# Side-chain preferences at a minibinder interface with a DUF4303 protein

The surface covered by the binder on its target, a DUF4303 domain-containing protein from *Paenibacillus*, had two main parts. One was a polar stretch rich in serine and glycine, and the other a group of loops bearing acidic and aromatic side chains. The binder was a 63-residue minibinder with four helices. All structures and binding outcomes described here were computed, and none came from an experiment.

Target sequence: MVEELKKEIINELINLIPKAVSEIDKPHNDKVCFIALYRDDYDPLVSLIQLGLVKYRQECFESSGFSFNSGEQPAKYQNDLTDEKLKEKEKLLISMLNPDDYYGEWWKQTEKIMFEVSMRLNEYEWNEILDISDDFIVFVDWEAWEGDLSVSVPKEKIENLIKKGLYDEKFIKKSDE

Starting binder: MKLTVARVRRYFSDRSKKKALLRLLADGDITLDEYRAYFFEILPDEPEETYERFKRIYEHFFQ

Modelled complex:
Amino acid sequence: MVEELKKEIINELINLIPKAVSEIDKPHNDKVCFIALYRDDYDPLVSLIQLGLVKYRQECFESSGFSFNSGEQPAKYQNDLTDEKLKEKEKLLISMLNPDDYYGEWWKQTEKIMFEVSMRLNEYEWNEILDISDDFIVFVDWEAWEGDLSVSVPKEKIENLIKKGLYDEKFIKKSDE
Amino acid sequence: MKLTVARVRRYFSDRSKKKALLRLLADGDITLDEYRAYFFEILPDEPEETYERFKRIYEHFFQ
């Protein structure tokens, strides 16, 4: 039951997120270098979809040493994700996973869903709806994210970012197996 | 480039200041008492509930 519901949610998100992105005003005179899928405890799947532009990615890197700060990107290039069926499924999933356990299993499972969704969306043909850079990525963001792209971005895309000096591998956490 | 409170105050947008201060706390560069003081100094219009939410994130994920 839980695993089937997670699969349904993943499939719906993969369809809904590109639709929500297509509604965002097209940036002028700059390429899109990322989509940040922002989540929080009020919307543990996705609360905000933020485009990142090459110009502002460079400014973030120059000011802080980190390129992927979605909060520094212009608010006009963002959208929310509103879908009643998805919200009902999200609520049902959380209700099955001990919702009173603060940042417990419901948080971990919604995180895993969004990591899978982001991994799959990195393979989506974004150039049909966005003018993307050659180092474009989709990643998952939230308030306590420490900058580890490896959980939500394919390894080859991360390697390209490191090669270009846009990402430091020190942000990749070594997981205990 | 080292993240500091002065850099958060000067260079970060209001939308990202909360997250940047949380990172300073999580890295041990400031104490929890200092975090509260800096939070309301830098973001004086934020309600107490927002601070408490970030404090709970810190306690759950970084302690």

In the starting model, the binder's first two helices and their connecting loop met the polar stretch, from target Ser63 to Gln73. Helix 4 and part of helix 2 faced the loops around target Tyr103 and Glu143. Each variant was made from, and compared with, the best design at that point, termed the reference.

## The loop and the start of helix 2

The S16T variant's predicted affinity for the target increased. Binder Ser16, in helix 2, had rested against target Gly71 and hydrogen-bonded to Glu72. Threonine kept the bond and lay against Glu72 itself, which also gained contacts from binder Tyr11 and the Phe12 backbone, while binder Arg15 bonded to target Ser70. The added methyl group may have improved the local fit. S16T was carried forward.

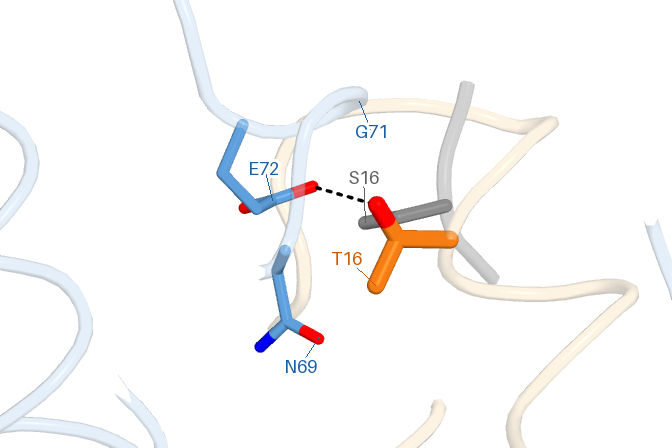
S16T, with the old side chain in gray, the new one in orange, and target Asn69, Gly71 and Glu72 in blue. The close-ups each come from a single predicted structure, whose polar contacts are dashed; the text goes by what most predictions agree on, which may be fewer bonds.

Under T16V, the interface was predicted to become weaker. Valine resembles threonine in shape but lacks the hydroxyl, suggesting that this group mattered beside target Glu72. The variant could not be placed reliably on the target, however, so this explanation remained tentative. Thr16 was retained.

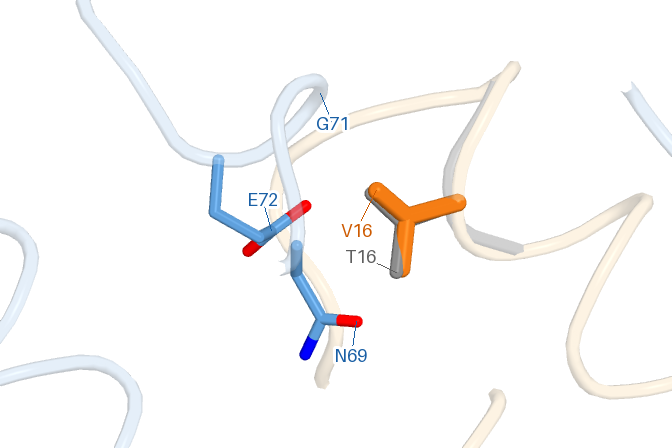
T16V laid onto the earlier design's pose, beside target Asn69, Gly71 and Glu72.

The F12R variant showed much better predicted binding. Phe12, in the binder's connecting loop, had engaged target Glu72 through its backbone alone. Arginine kept that bond, leaned against Glu72 and formed a salt bridge with target Glu59. A positive charge probably suited this acidic neighborhood, outweighing hydrogen bonds lost by binder Arg7 and Ser13. F12R entered the reference.

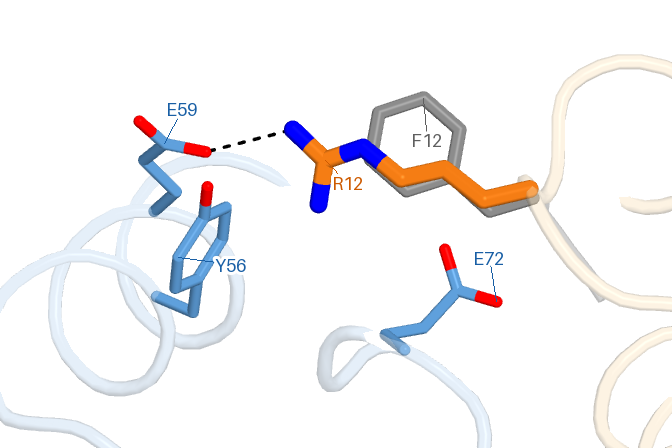
F12R with target Tyr56, Glu59 and Glu72.

In comparison to the reference, the binder carrying S13R showed essentially no change in predicted affinity. The loop serine had bonded to target Gly71 and Glu72, whereas arginine bonded to target Gln50, Gln78 and the Gln73 backbone and touched Ala75. Binder Arg12 also lost its backbone bond to target Glu72. Gains and losses apparently balanced, and Ser13 was kept.

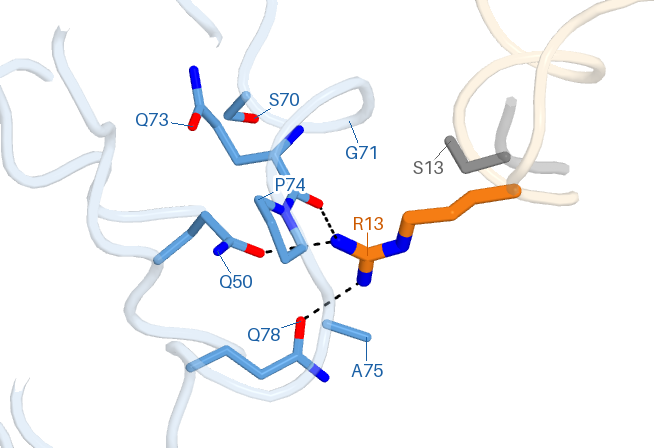
S13R among target residues including Gln50, Gly71, Gln73, Ala75 and Gln78.

## The amino terminus and the flanks of the loop

The M1R variant's computed affinity was maintained. The binder's terminal methionine had only grazed target Ser63, while arginine bonded to the backbone of target Phe61 and lay across Ser64 and Gly65. Such contacts may be worth little at a mobile chain end. The reference was unchanged.

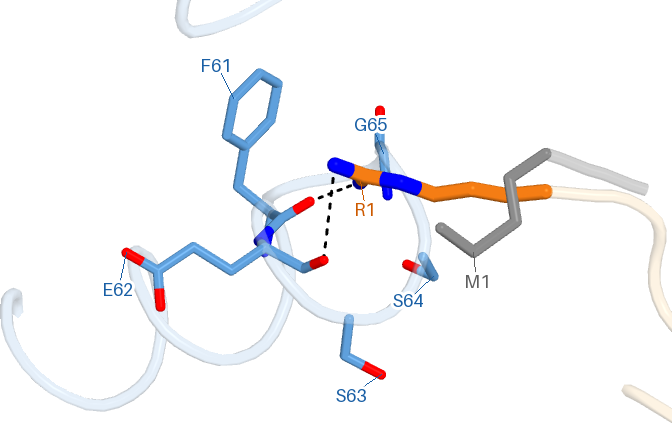
M1R alongside target Phe61 to Gly65.

Under R15L, the interface was predicted to become much weaker. Arg15, in binder helix 2, had rested on target Tyr38 and hydrogen-bonded to Gln50 and to both the side chain and backbone of Ser70. Leucine preserved only the Tyr38 contact, suggesting that this site needed polar bonds that a hydrocarbon side chain could not supply. Arg15 stayed.

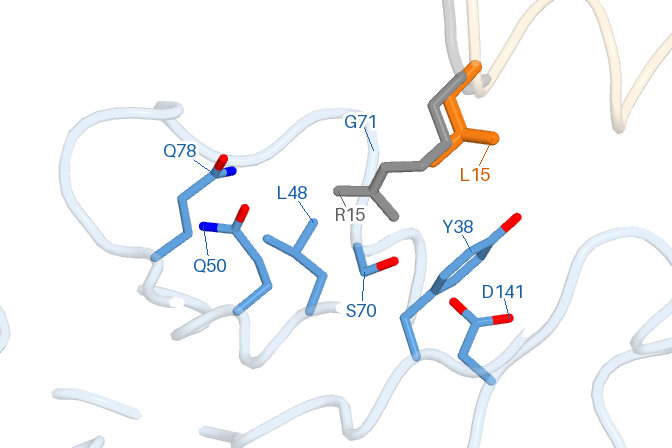
R15L with surrounding target residues, including Tyr38, Gln50 and Ser70.

The R7I/Y11F/F54Y variant showed better predicted binding. In binder helix 1, Ile7 exchanged the arginine's hydrogen bond to target Ser63 for packing against Ser64. In the loop, Phe11 kept the tyrosine's contact with target Glu72 and also reached Ser64. In helix 4, Tyr54 lay on target Glu143 as phenylalanine had. Elsewhere, binder Arg10 and Ser13 gained hydrogen bonds, while Arg15 and Thr16 lost some. Nonpolar packing around target Ser64 was a plausible cause, but no single replacement could be credited. All three were carried forward.

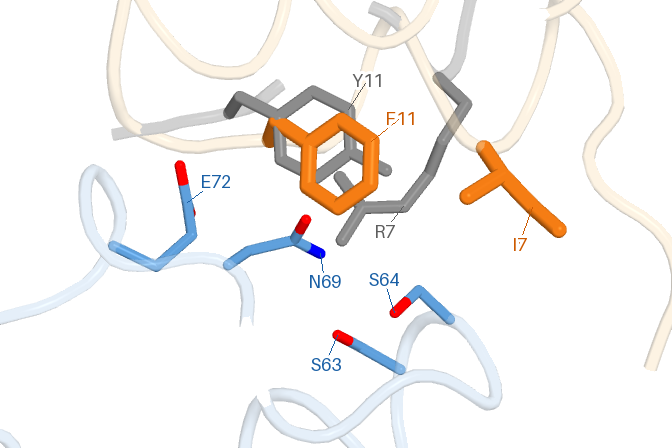
R7I and Y11F with target Ser63, Ser64, Asn69 and Glu72.

Compared with this new reference, the binder carrying M1R showed no appreciable change in predicted affinity. Arginine touched target Ser63 and Ser64, as methionine had, and added bonds to the backbone of Glu62 and Ser63, while binder His60 lost contact with target Tyr103. Extra bonds at the terminus again seemed to count for little, and Met1 remained.

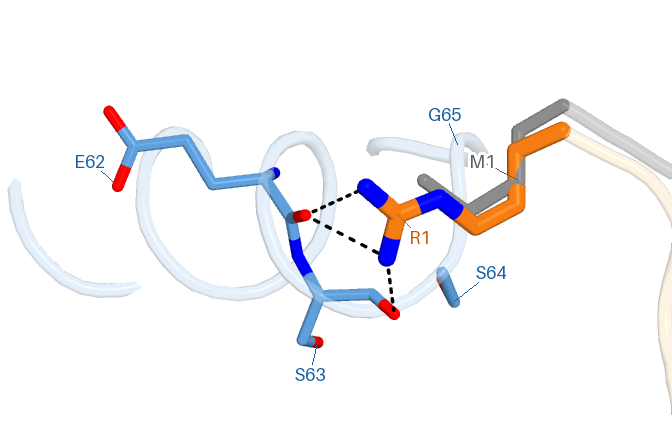
M1R next to target Glu62, Ser63, Ser64 and Gly65.

The M1R/I7S/F40R variant's predicted affinity was maintained. Binder Met1 and Ile7 had both rested on target Ser64, which their replacements merely brushed. Position 40, in helix 3, made no lasting target contact with either side chain. Binder Tyr54 gained a hydrogen bond to target Glu143, so the lost packing may have been either minor or compensated. None of these replacements was kept.

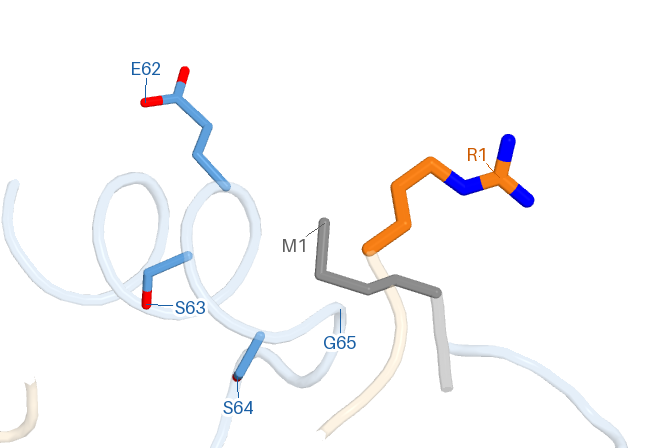
The M1R replacement of M1R/I7S/F40R, with target Glu62 to Gly65.

## Around target Asn69 and Glu72

Under T16N, the modelled interface became weaker. Binder Thr16 had lain against target Asn69 and Glu72, hydrogen-bonding to the latter. Asparagine kept both Glu72 contacts but touched Gly71 instead of Asn69, and binder Arg10 lost its bond to the target Ser63 backbone. Hydrogen bonding alone thus seemed insufficient, and the larger amide may have fitted less well. The replacement was dropped.

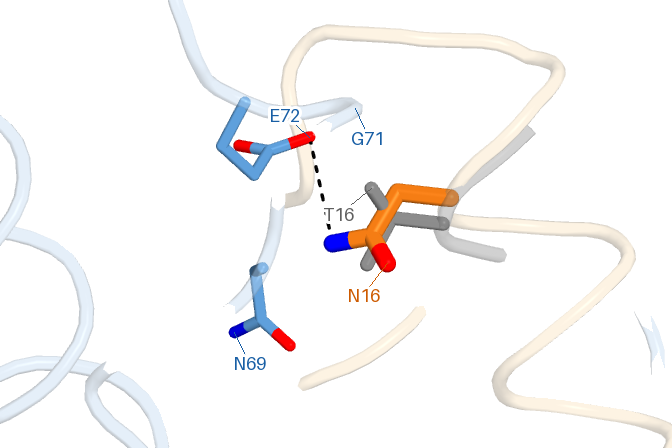
T16N with target Asn69, Gly71 and Glu72.

The F11H variant showed much poorer predicted binding. Binder Phe11 had spanned target Ser64 and Glu72, whereas histidine reached only Glu72. The smaller, more polar ring probably filled the space between them less effectively. Phe11 was retained.

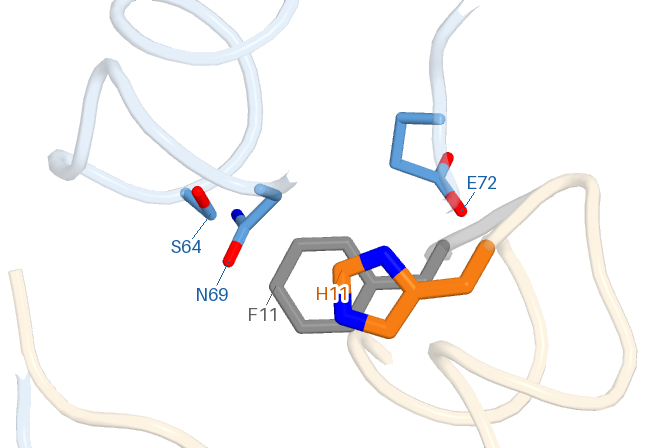
F11H with target Ser64, Asn69 and Glu72.

In comparison to the reference, the binder carrying T16S showed a gain in predicted affinity. Serine preserved the contacts with target Glu72 and hydrogen-bonded to Asn69, which threonine had only touched in the reference. Binder Tyr54 also bonded to target Glu143. Because this reversed the earlier favorable S16T, the preference between the two hydroxyl residues probably depended on the replacements acquired in between. Ser16 was carried forward.

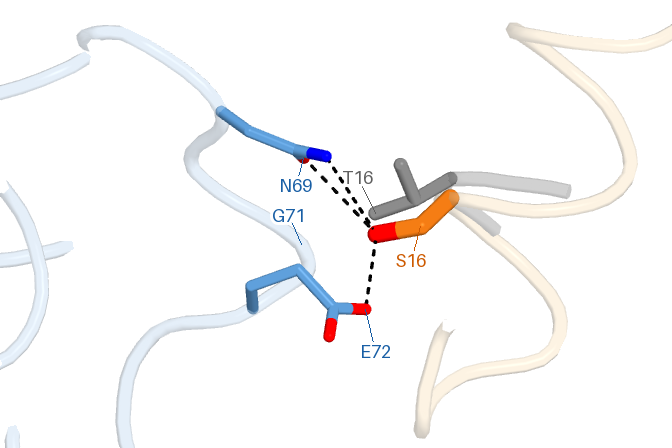
T16S beside target Asn69, Gly71 and Glu72.

## The amino terminus and helix 4

The M1S variant's computed affinity was maintained. Binder Met1 had rested on target Ser64 and Gly65, and serine made no persistent contact. Together with the arginine variants, this suggested that the first side chain contributed little. Met1 stayed in the reference.

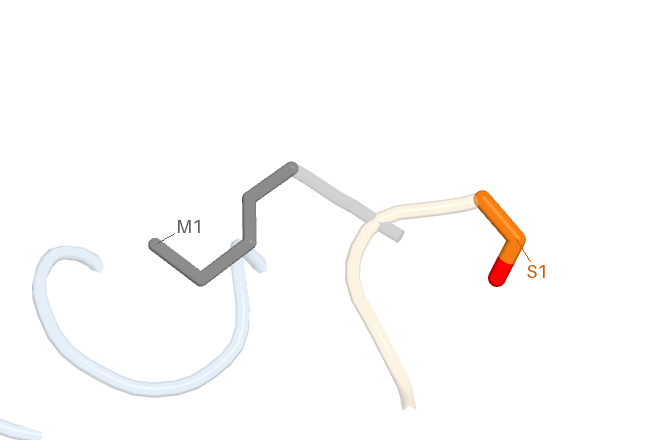
M1S, with the old binder laid onto the new pose and no target residue near enough to be drawn.

Under I57M, the interface was predicted to become neither stronger nor weaker. Ile57, in binder helix 4, had contacted target Tyr103 and Glu143. Methionine kept Glu143, lost Tyr103 and bonded through its backbone to Tyr102. The site apparently tolerated either nonpolar side chain, and Ile57 was kept.

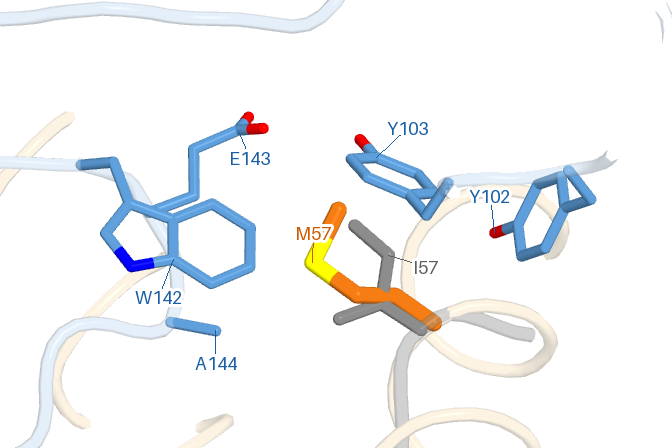
I57M with target Tyr102, Tyr103, Trp142, Glu143 and Ala144.

## Between target Ser64 and Glu72

The F11Q variant showed poorer predicted binding. Glutamine hydrogen-bonded to target Asn69 but gave up the ring's packing against Ser64 and Glu72, and binder Tyr54 lost its bond to target Glu143. The new polar contact apparently did not repay these losses. The reference was unchanged.

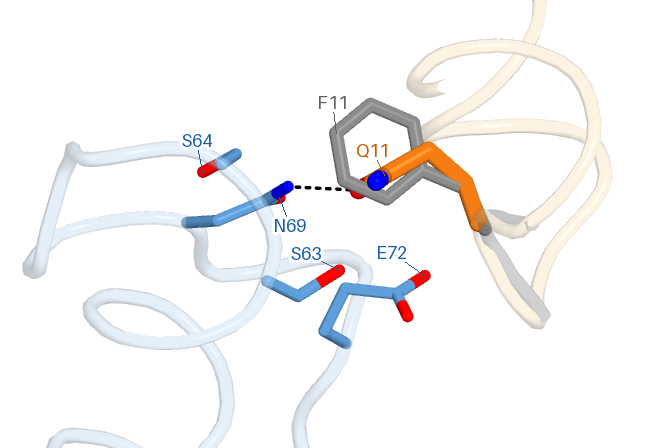
F11Q with target Ser63, Ser64, Asn69 and Glu72.

Relative to the reference, the binder carrying F11K showed a large loss of predicted affinity. Lysine touched target Glu72 without forming a salt bridge and missed Ser64, as did binder Ile7. Binder Ser13 also lost its backbone bond to target Glu72. Positive charge, favorable at the neighboring position, seemed no substitute for the ring here, and Phe11 remained.

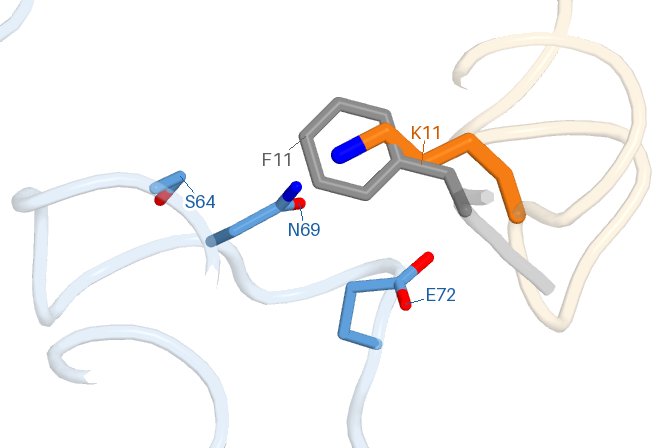
F11K with target Ser64, Asn69 and Glu72.

## The interface as a whole

The best design overall carried R7I/Y11F/F12R/F54Y, with position 16 returned to serine. It was predicted to bind far better than the starting binder, and its interface was modelled with confidence.

Final binder: MKLTVAIVRRFRSDRSKKKALLRLLADGDITLDEYRAYFFEILPDEPEETYERYKRIYEHFFQ

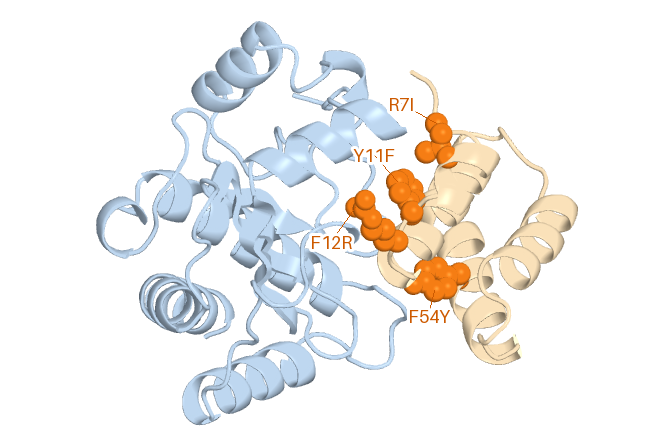
The final complex, with the target in pale blue, the binder in pale orange and the side chains that differ from the start as orange spheres.

The predictions favored a binder whose loop and second helix gathered around target Glu72. They preferred phenylalanine at binder position 11, spanning target Ser64 and Glu72, arginine at 15, bonding to target Ser70, and a small hydroxyl residue at 16. Arginine at 12 gave the only large single-step gain, although its salt bridge to target Glu59 was absent from the final model. Positions 1, 13 and 57 tolerated the replacements tried.

On the other part of the surface, binder Lys19, Arg23 and Arg53 formed salt bridges with target Asp141, Glu146, and Asp41 and Glu143, respectively, while binder Phe61 lay against target Tyr103 and Trp142. These positions were never varied, so their need for basic and aromatic side chains was inferred from contacts alone. The predictions argued against histidine, glutamine or lysine at binder position 11, leucine at 15, and valine or asparagine at 16.